User: The target is a type II toxin-antitoxin system RelE/ParE family toxin from Algoriphagus, possibly just one domain of it, and the binder is an antibody Fv.

Target sequence: MARKQIVWSNLASTELASILDFYTVRNNSSRYSLKLLDEIEKVVSALIDNEHLGRLATNKFTRILPFKYYLIFYEVNQHQIEIISIWDNRQNPERKKVH

Starting design: VH: EVQLQQSGAELVKPGASVKLSCTASGFSILNNDIHWVKQRPEQGLEWIGRIDPEKDQIKYDPKFQGKATITADTSSNTAYLQLSSLTSEDTAVYYCARIPIRGYWGQGTTLTVSS VL: DIVLTQSQKFMSTSVGDRVSVTCKASQNVRNRLAWYQQKPGQSPKALIYSAFLRYSGVPDRFTGSGSGTDFTLTISNVQSEDLAEYFCQQDDSDPLTFGGGTKLEIK

A model of the two together, with the target as the first chain:
């Protein structure tokens, strides 16, 4: 079987870029942001070999993978694993749309 | 506002040395890697190296070992590129840059090596 | 050294079109691929980092895609100001390397 590709939705890409920008501005340095990006990329890449690593959400389609302060929401399709959203788990959980 | 302000154009003779400067504003070079890049029309963009002033670590492309010396002065928030034993092959535009996140490139310094 | 190949040196397009600039790495660089825009007489301007992340202030008509060895910069709804040369750059491994560039001409 062909290995699935990791694809980032526009929303997830925007959320990740905002997270990285926030730390870069706050720290006056991109070093933590680069480390975080590397760690997120590694965690997400691990899904290629273990697409069920995240728990199945109540909607039965979305999976949720915790990482540090974040929840990584993803969906597995025939040809790809799509990163749907990255949620900062320190935010108000009542605004989270997927459980 | 983040800026990298580079020193002015240089015209030098073969065999000489030159030291180019890159002064940061809006961020501290202590906490950020500063990269140096050479650009020639026929050769494109070539990475020379980077400096991490916090760890006092410098990395060079092997092609520039012995040609280039990268330093930094955190008190003046300035990175430097020294080029030695200049030849016509060193004629180029040289950029300093912060890469990759919220990256900025300086305006470039034109170096001309001519008899 | 990781070689980045931009197979098309020149591309021609019209305002409103969609164009794709490709970059192929000689080995897996994960997502460590950036895209730059350079106009004549100017320094490079960062567009995309980490294959798909857009720099702040870059119009959303610029999108990056790909991973591993095959990467694409897509410019949708091309504007006249997009006349420039576009470079890919990897930061997965030292030395950092750049693609040879693709010059985009607007009819």
């Amino acid at each position: 079987m062909a290995r699935k590709q990791i694809v980032w939705s526009n929303l997830a890409s925007t959320e990740l870029a905002s997270i990285l920008d926030f730390y870069t501005v706050r720290n006056n340095s991109s070093r933590y942001s680069l480390k975080l990006l590397d760690e997120i990329e590694k965690v997400v890449s691990a899904l290629i070999d273990n697409e069920h690593l995240g728990r199945l959400a109540t909607n039965k389609f979305t999976r949720i993978l915790p990482f540090k302060y974040y929840l990584i929401f993803y969906e597995v399709n025939q040809h790809q694993i799509e990163i749907i959203s990255i949620w900062d788990n320190r935010q108000n959980p009542e605004r989270k749309k997927v459980h | 506002e983040v800026q990298l302000q580079q020193s002015g154009a240089e015209l030098v003779k073969p065999g000489a040395s030159v030291k180019l400067s890159c002064t940061a504003s809006g961020f501290s070079i202590l906490n950020n890697d500063i990269h140096w890049v050479k650009q020639r029309p026929e050769q494109g963009l070539e990475w020379i190296g980077r400096i991490d002033p916090e760890k006092d670590q410098i990395k060079y492309d092997p092609k520039f070992q012995g040609k280039a010396t990268i330093t930094a002065d955190t008190s003046s928030n300035t990175a430097y590129l020294q080029l030695s034993s200049l030849t016509s092959e060193d004629t180029a535009v040289y950029y300093c840059a912060r890469i990759p996140i919220r990256g900025y490139w300086g305006q470039g310094t034109t170096l001309t090596v001519s008899s | 050294d990781i070689v980045l190949t931009q197979s098309q040196k020149f591309m021609s397009t019209s305002v409103g079109d969609r164009v794709s600039v490709t970059c192929k790495a000689s080995q897996n660089v994960r997502n460590r691929l950036a895209w730059y825009q350079q106009k004549p007489g100017q320094s490079p301007k960062a567009l995309i980092y980490s294959a798909f992340l857009r720099y702040s202030g870059v119009p959303d008509r610029f999108t990056g895609s790909g991973s591993g060895t095959d990467f694409t910069l897509t410019i949708s709804n091309v504007q006249s100001e997009d006349l420039a040369e576009y470079f890919c750059q990897q930061d997965d491994s030292d030395p950092l390397t750049f693609g040879g560039g693709t010059k985009l001409e607007i009819k």

How does this design sit on the target?

Reply: Every structure and binding effect here is a computational prediction, with no experimental measurement behind it. Numbering runs sequentially along each chain.

The Fv lies across two target helices and their connecting loop. VH D33, D52 and E54 form salt bridges with target R31, while VH N31 and N32 hydrogen-bond around the loop. In CDR-H3, P100 and I101 cover target L34, I101 also meets L20, and R102 pairs with D21. VL R30 and R32 pair with target D38, and VL Y49, F52 and L53 rest on a patch including target W8, S13, L16 and L20.

User: The first step makes two VL mutations, N to K at position 31 and R to K at position 32. N31 grazes target E41, and R32 has its salt bridge to target D38. What happens?

Reply: The pair is predicted to be tolerated, with no gain, so the starting design remains the baseline, the best so far. VL K32 keeps the bridge and K31 still only grazes E41. VL R30 loses its bridge to D38, while VL L53 picks up target L37.

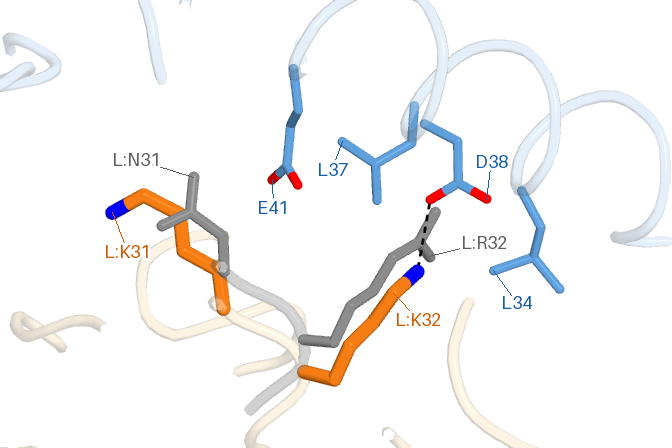
VL N to K at position 31 and R to K at position 32 near target L34, L37, D38 and E41, with old side chains gray, new ones orange and target residues blue. Each close-up shows one of several predicted models, with close polar atoms joined by dashes; the description keeps to bonds found in a majority of the models.

User: VL F52 lies against target W8 and S13. What about F to N at position 52?

Reply: Computed binding goes down, and the mutation is dropped. VL N52 hydrogen-bonds to S13, and VL N31 to target E41, but the packing on W8 is gone. The polar contacts apparently cannot replace a ring against tryptophan.

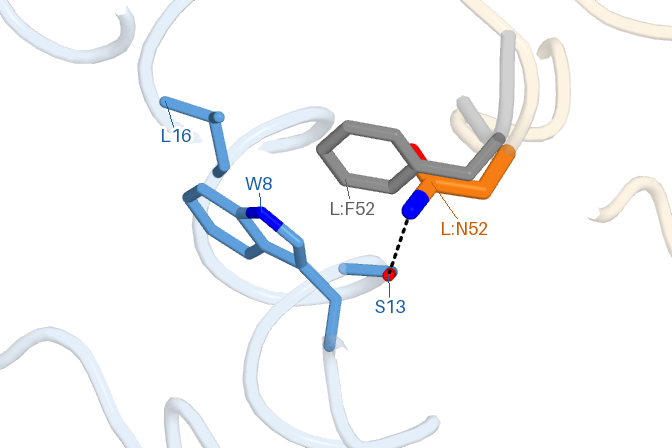
VL F to N at position 52, with target W8, S13 and L16.

User: And R to K at position 54 of VL, where the arginine only brushes target A17?

Reply: The prediction is level, so the baseline stands. Lysine keeps the charge and is just as marginal a contact.

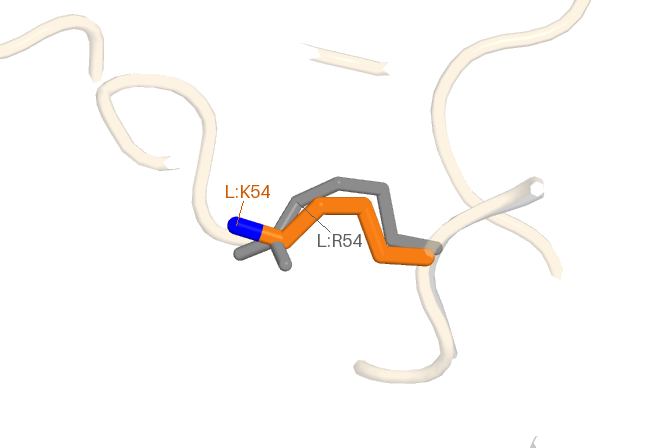
VL R to K at position 54, with no target residue close enough to draw.

User: Suppose D to W at position 52 of VH comes with F to G at position 52 of VL. That changes a partner of target R31 and the ring on target W8 and S13.

Reply: That design comes out behind in the prediction and is set aside. VH W52 packs on R31 without a salt bridge, and VH E54 loses its bridge too. VL G52 hardly reaches S13. Either mutation could be responsible.

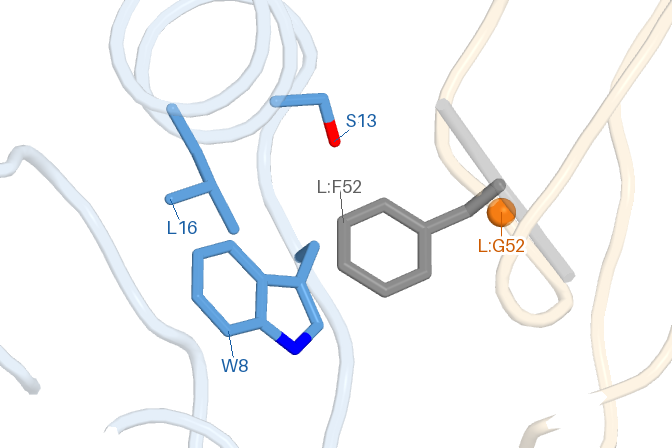
VL F to G at position 52, with target W8, S13 and L16.

User: In VH, N32 bonds to the backbone of target N28 and leans on S29, while D52 pairs with target R31. How do N to H at position 32 and D to N at position 52 fare?

Reply: Computed binding holds steady, and neither is adopted. VH H32 keeps only the S29 packing, and VH N52 hydrogen-bonds to R31. This charge seems dispensable, perhaps because VH D33 and E54 still pair with the arginine.

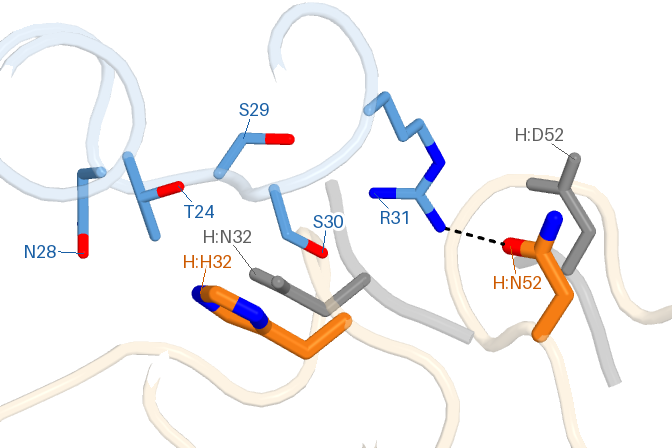
VH N to H at position 32 and D to N at position 52, with target N28, S29 and R31.

User: What if that same contact with target N28 and S29 changes by N to K at position 32 of VH?

Reply: It is predicted to be severely damaging and is discarded. The complex has no reliable modelled arrangement, so there are no contacts to interpret. A long, positive side chain may fit poorly so near target R31, but that is conjecture.

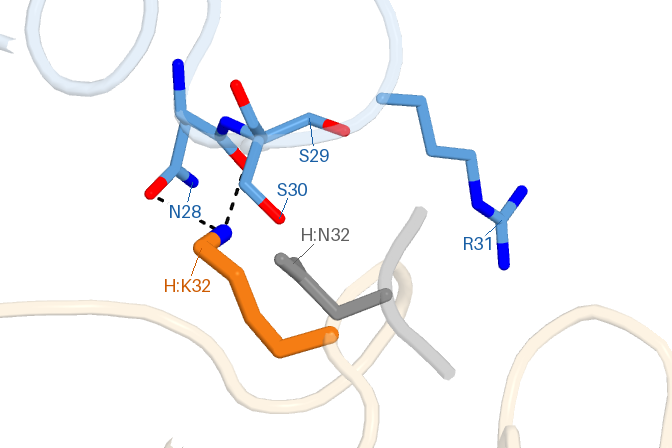
VH N to K at position 32, with target N28, S29, S30 and R31.

User: VL framework residue Y49 touches target L20. What does Y to W at position 49 do?

Reply: It ties with the baseline by the score and is not kept. The larger ring spans target L20, L34 and L37, so there seems to be room, but more hydrophobic contact brings no predicted benefit.

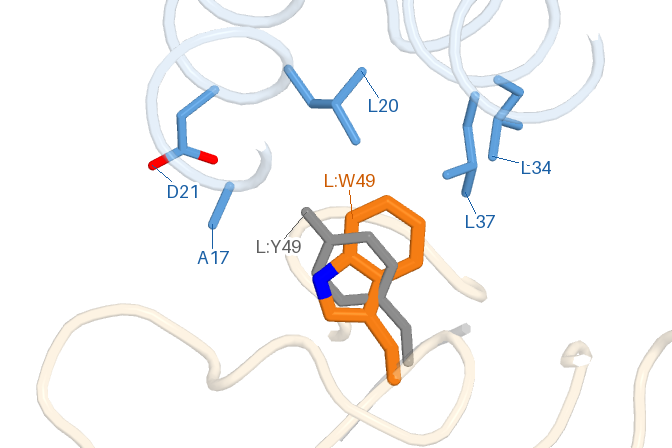
VL Y to W at position 49, with target L20, L34 and L37.

User: Back at the VL ring on target W8 and S13, how about F to L at position 52?

Reply: This is expected to hurt, so phenylalanine stays. Leucine still meets W8 but loses S13. Being hydrophobic is apparently not enough, and a flat ring may suit this surface better.

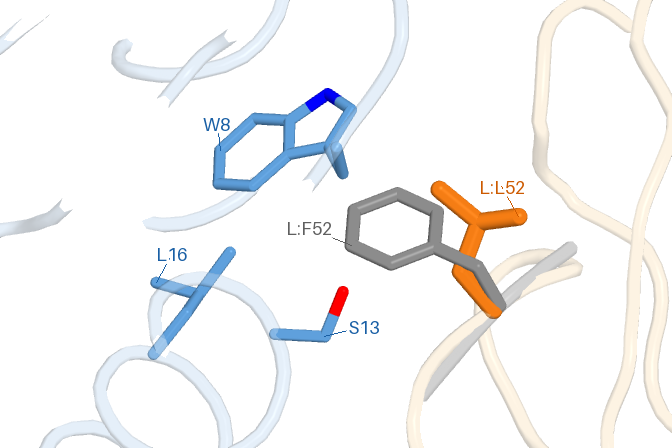
VL F to L at position 52, with target W8, S13 and L16.

User: And N to S at position 32 of VH, again replacing the contact with target N28 and S29?

Reply: Serine is predicted to be tolerated, without displacing the baseline. It barely reaches target R31. Neighboring VH N31 takes over the N28 backbone bond and S29 packing while giving up its bond to R31, which may compensate.

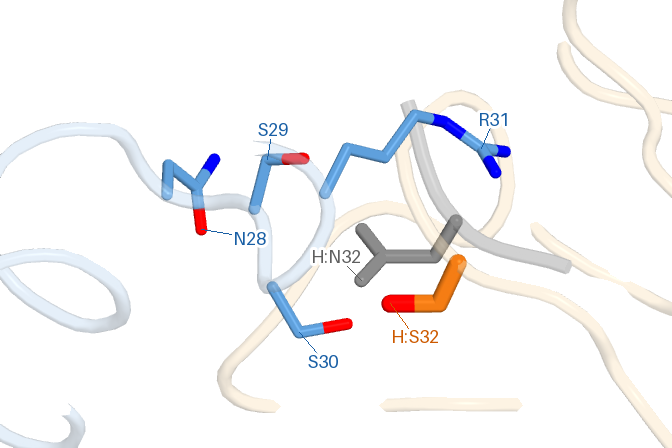
VH N to S at position 32, with target N28, S29, S30 and R31.

User: VL L53 nestles against target S13, L16 and A17. What comes of L to F at position 53?

Reply: Computed binding goes down sharply, and leucine is retained. VL F53 contacts W8, S13 and L16 but not A17, and VL F52 loses S13. The added bulk probably crowds the neighboring ring.

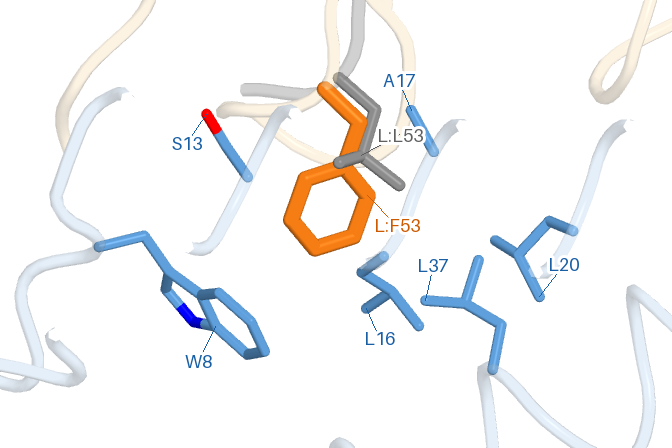
VL L to F at position 53, with target W8, S13, L16 and A17.

User: This step pairs L to F at position 30 with N to D at position 31 in VH. L30 skims target R31, and N31 makes backbone hydrogen bonds with target S29 and R31.

Reply: The result is about even in the prediction, so the baseline is unchanged. VH F30 stays peripheral. VH D31 keeps the backbone bonds, which need no particular side chain, and adds packing on S29.

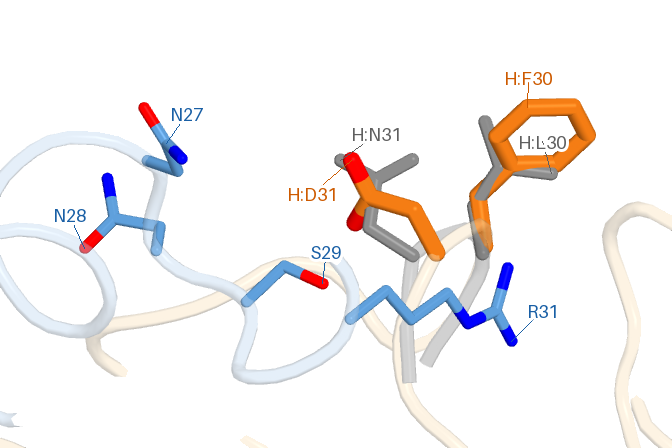
VH L to F at position 30 and N to D at position 31, with target N28, S29 and R31.

User: With those same bonds to target S29 and R31 in play, what about N to K at position 31 of VH?

Reply: It comes out ahead in the prediction and becomes the baseline. VH K31 makes the same backbone bonds, so the contacts do not explain the gain.

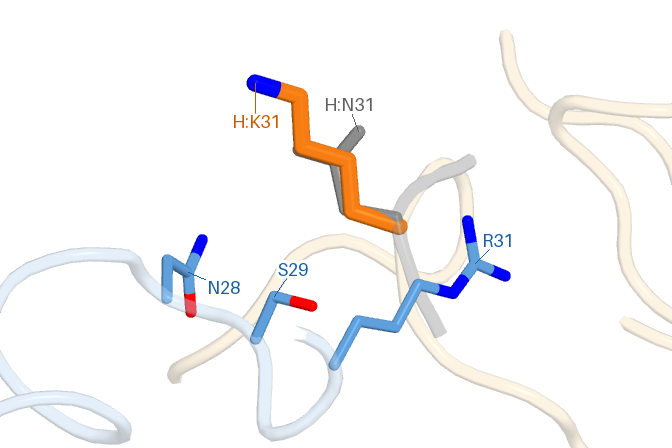
VH N to K at position 31, with target N28, S29 and R31.

User: VH S28 sits at the fringe of target N28. Does S to Y at position 28 matter?

Reply: Computed binding hardly moves, and serine stays. Tyrosine also only skims N28, so its extra size seems to go unused.

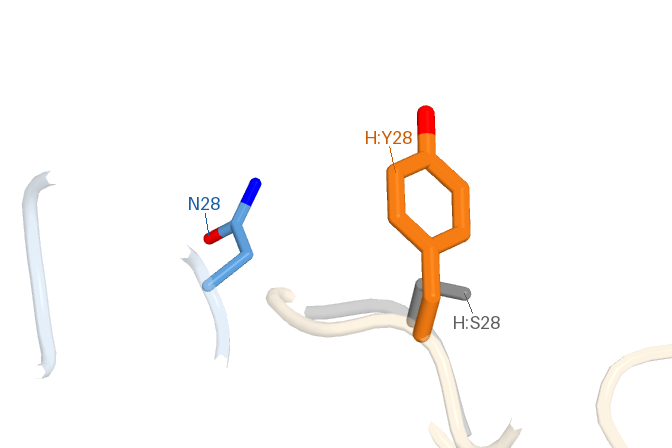
VH S to Y at position 28, with target N28.

User: VH F27 is similarly marginal to target N28. What about F to H at position 27?

Reply: It is predicted to be neutral and is not carried forward. Histidine stays marginal, though contacts shift elsewhere. VH I101 trades target L20 for S30, VH R102 loses target D21, VL F52 gains target L16, and VL R54 bonds to target N10. These changes may offset one another.

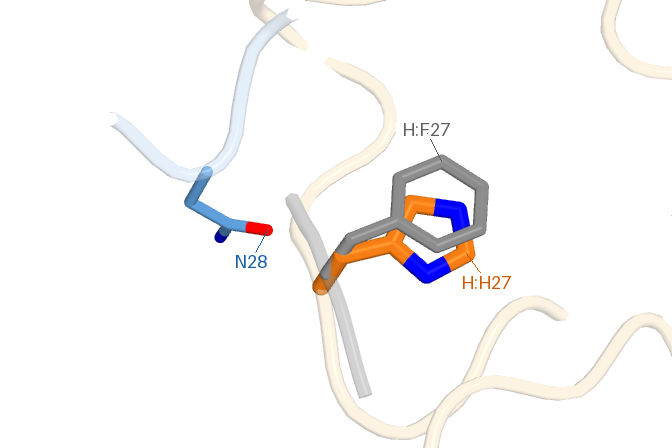
VH F to H at position 27, with target N28.

User: In VL, take N to R at position 31 with F to H at position 52. N31 grazes target E41, and F52 covers target W8 and S13.

Reply: Together they are superior by the score, and both join the baseline. VL R31 forms a salt bridge with E41, packs on target I6 and bonds to its backbone, while VL S50 loses a hydrogen bond to E41. VL H52 keeps the ring packing and adds a hydrogen bond to S13. Arginine's reach and histidine's polar ring are both plausible contributors, but this step cannot separate them.

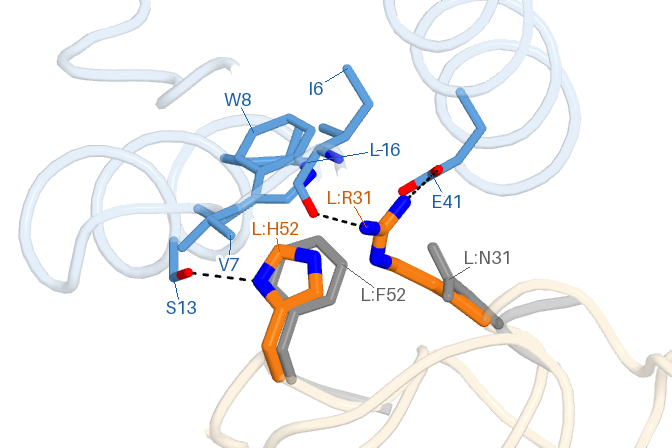
VL N to R at position 31 and F to H at position 52, with target I6, W8, S13 and E41.

User: What about H to F at position 52 with D to Y at position 91, both in VL? H52 has that packing and S13 bond, while D91 has no lasting target contact.

Reply: The combination is expected to hurt, so the baseline holds. VL F52 packs on target W8 and S13 without the hydrogen bond, VL Y91 makes no steady contact, and VH I101 trades target L20 for S30. The lost bond may matter, but an indirect effect of Y91 is also possible.

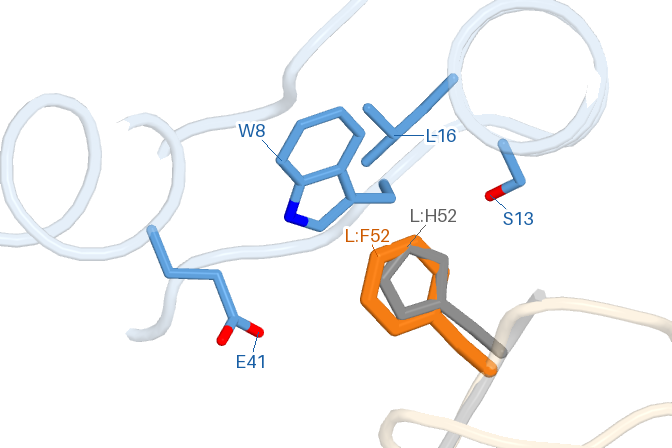
VL H to F at position 52, with target W8, S13, L16 and E41.

User: VL S50 now only brushes target L37 and E41. How does S to V at position 50 do?

Reply: The prediction shows no real change, and serine remains. Valine packs on L37, but VL Y49 loses target L20 and VH D33 loses its bridge to target R31, possibly cancelling any benefit.

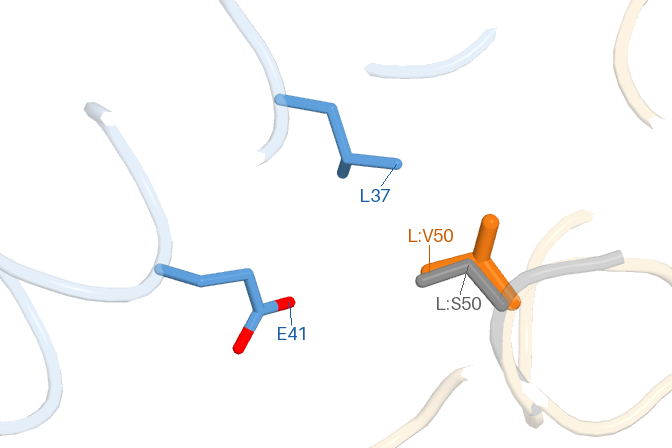
VL S to V at position 50, with target L37 and E41.

User: And Y to Q at position 55 of VL, where tyrosine has no consistent contact with the target?

Reply: That is predicted to be advantageous and enters the baseline. Glutamine makes no steady contact either, so direct contacts cannot account for it.

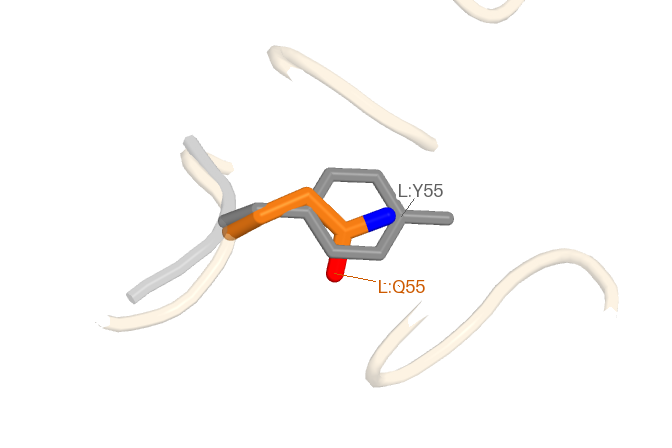
VL Y to Q at position 55, with no target residue close enough to draw.

User: Which design is best overall, and what does this target want?

Reply: The best carries N to K at position 31 of VH and, in VL, N to R at position 31, F to H at position 52 and Y to Q at position 55. It is far ahead of the start in the prediction, with a confidently modelled interface.

Final design: VH: EVQLQQSGAELVKPGASVKLSCTASGFSILKNDIHWVKQRPEQGLEWIGRIDPEKDQIKYDPKFQGKATITADTSSNTAYLQLSSLTSEDTAVYYCARIPIRGYWGQGTTLTVSS VL: DIVLTQSQKFMSTSVGDRVSVTCKASQNVRRRLAWYQQKPGQSPKALIYSAHLRQSGVPDRFTGSGSGTDFTLTISNVQSEDLAEYFCQQDDSDPLTFGGGTKLEIK

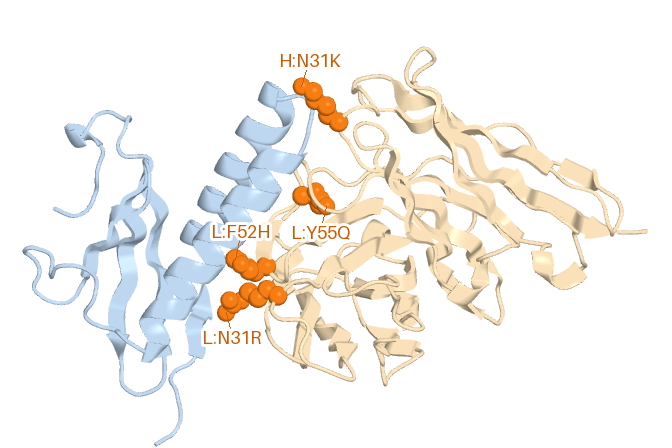
The whole final complex, with the target pale blue, the binder pale orange and side chains that differ from the start as orange spheres.

The predictions favor a hydrophobic center bordered by complementary charges. VH P100 and I101 and VL Y49 and L53 cover the target's helical leucines. Acidic VH D33, D52 and E54 surround target R31, while VH R102, VL R32 and VL R31 meet target D21, D38 and E41, respectively. VL position 52 does best with a ring against target W8 and S13, with histidine alongside VL R31 the best combination tried. VH K31 and VL Q55 are favored for reasons the contacts leave open.

The predictions argue most strongly against lysine at VH position 32, where asparagine, serine and histidine are accommodated, and against phenylalanine in place of VL L53. They also disfavor giving up the ring at VL position 52, and offer no reward for extra bulk at VH position 28 or VL position 49.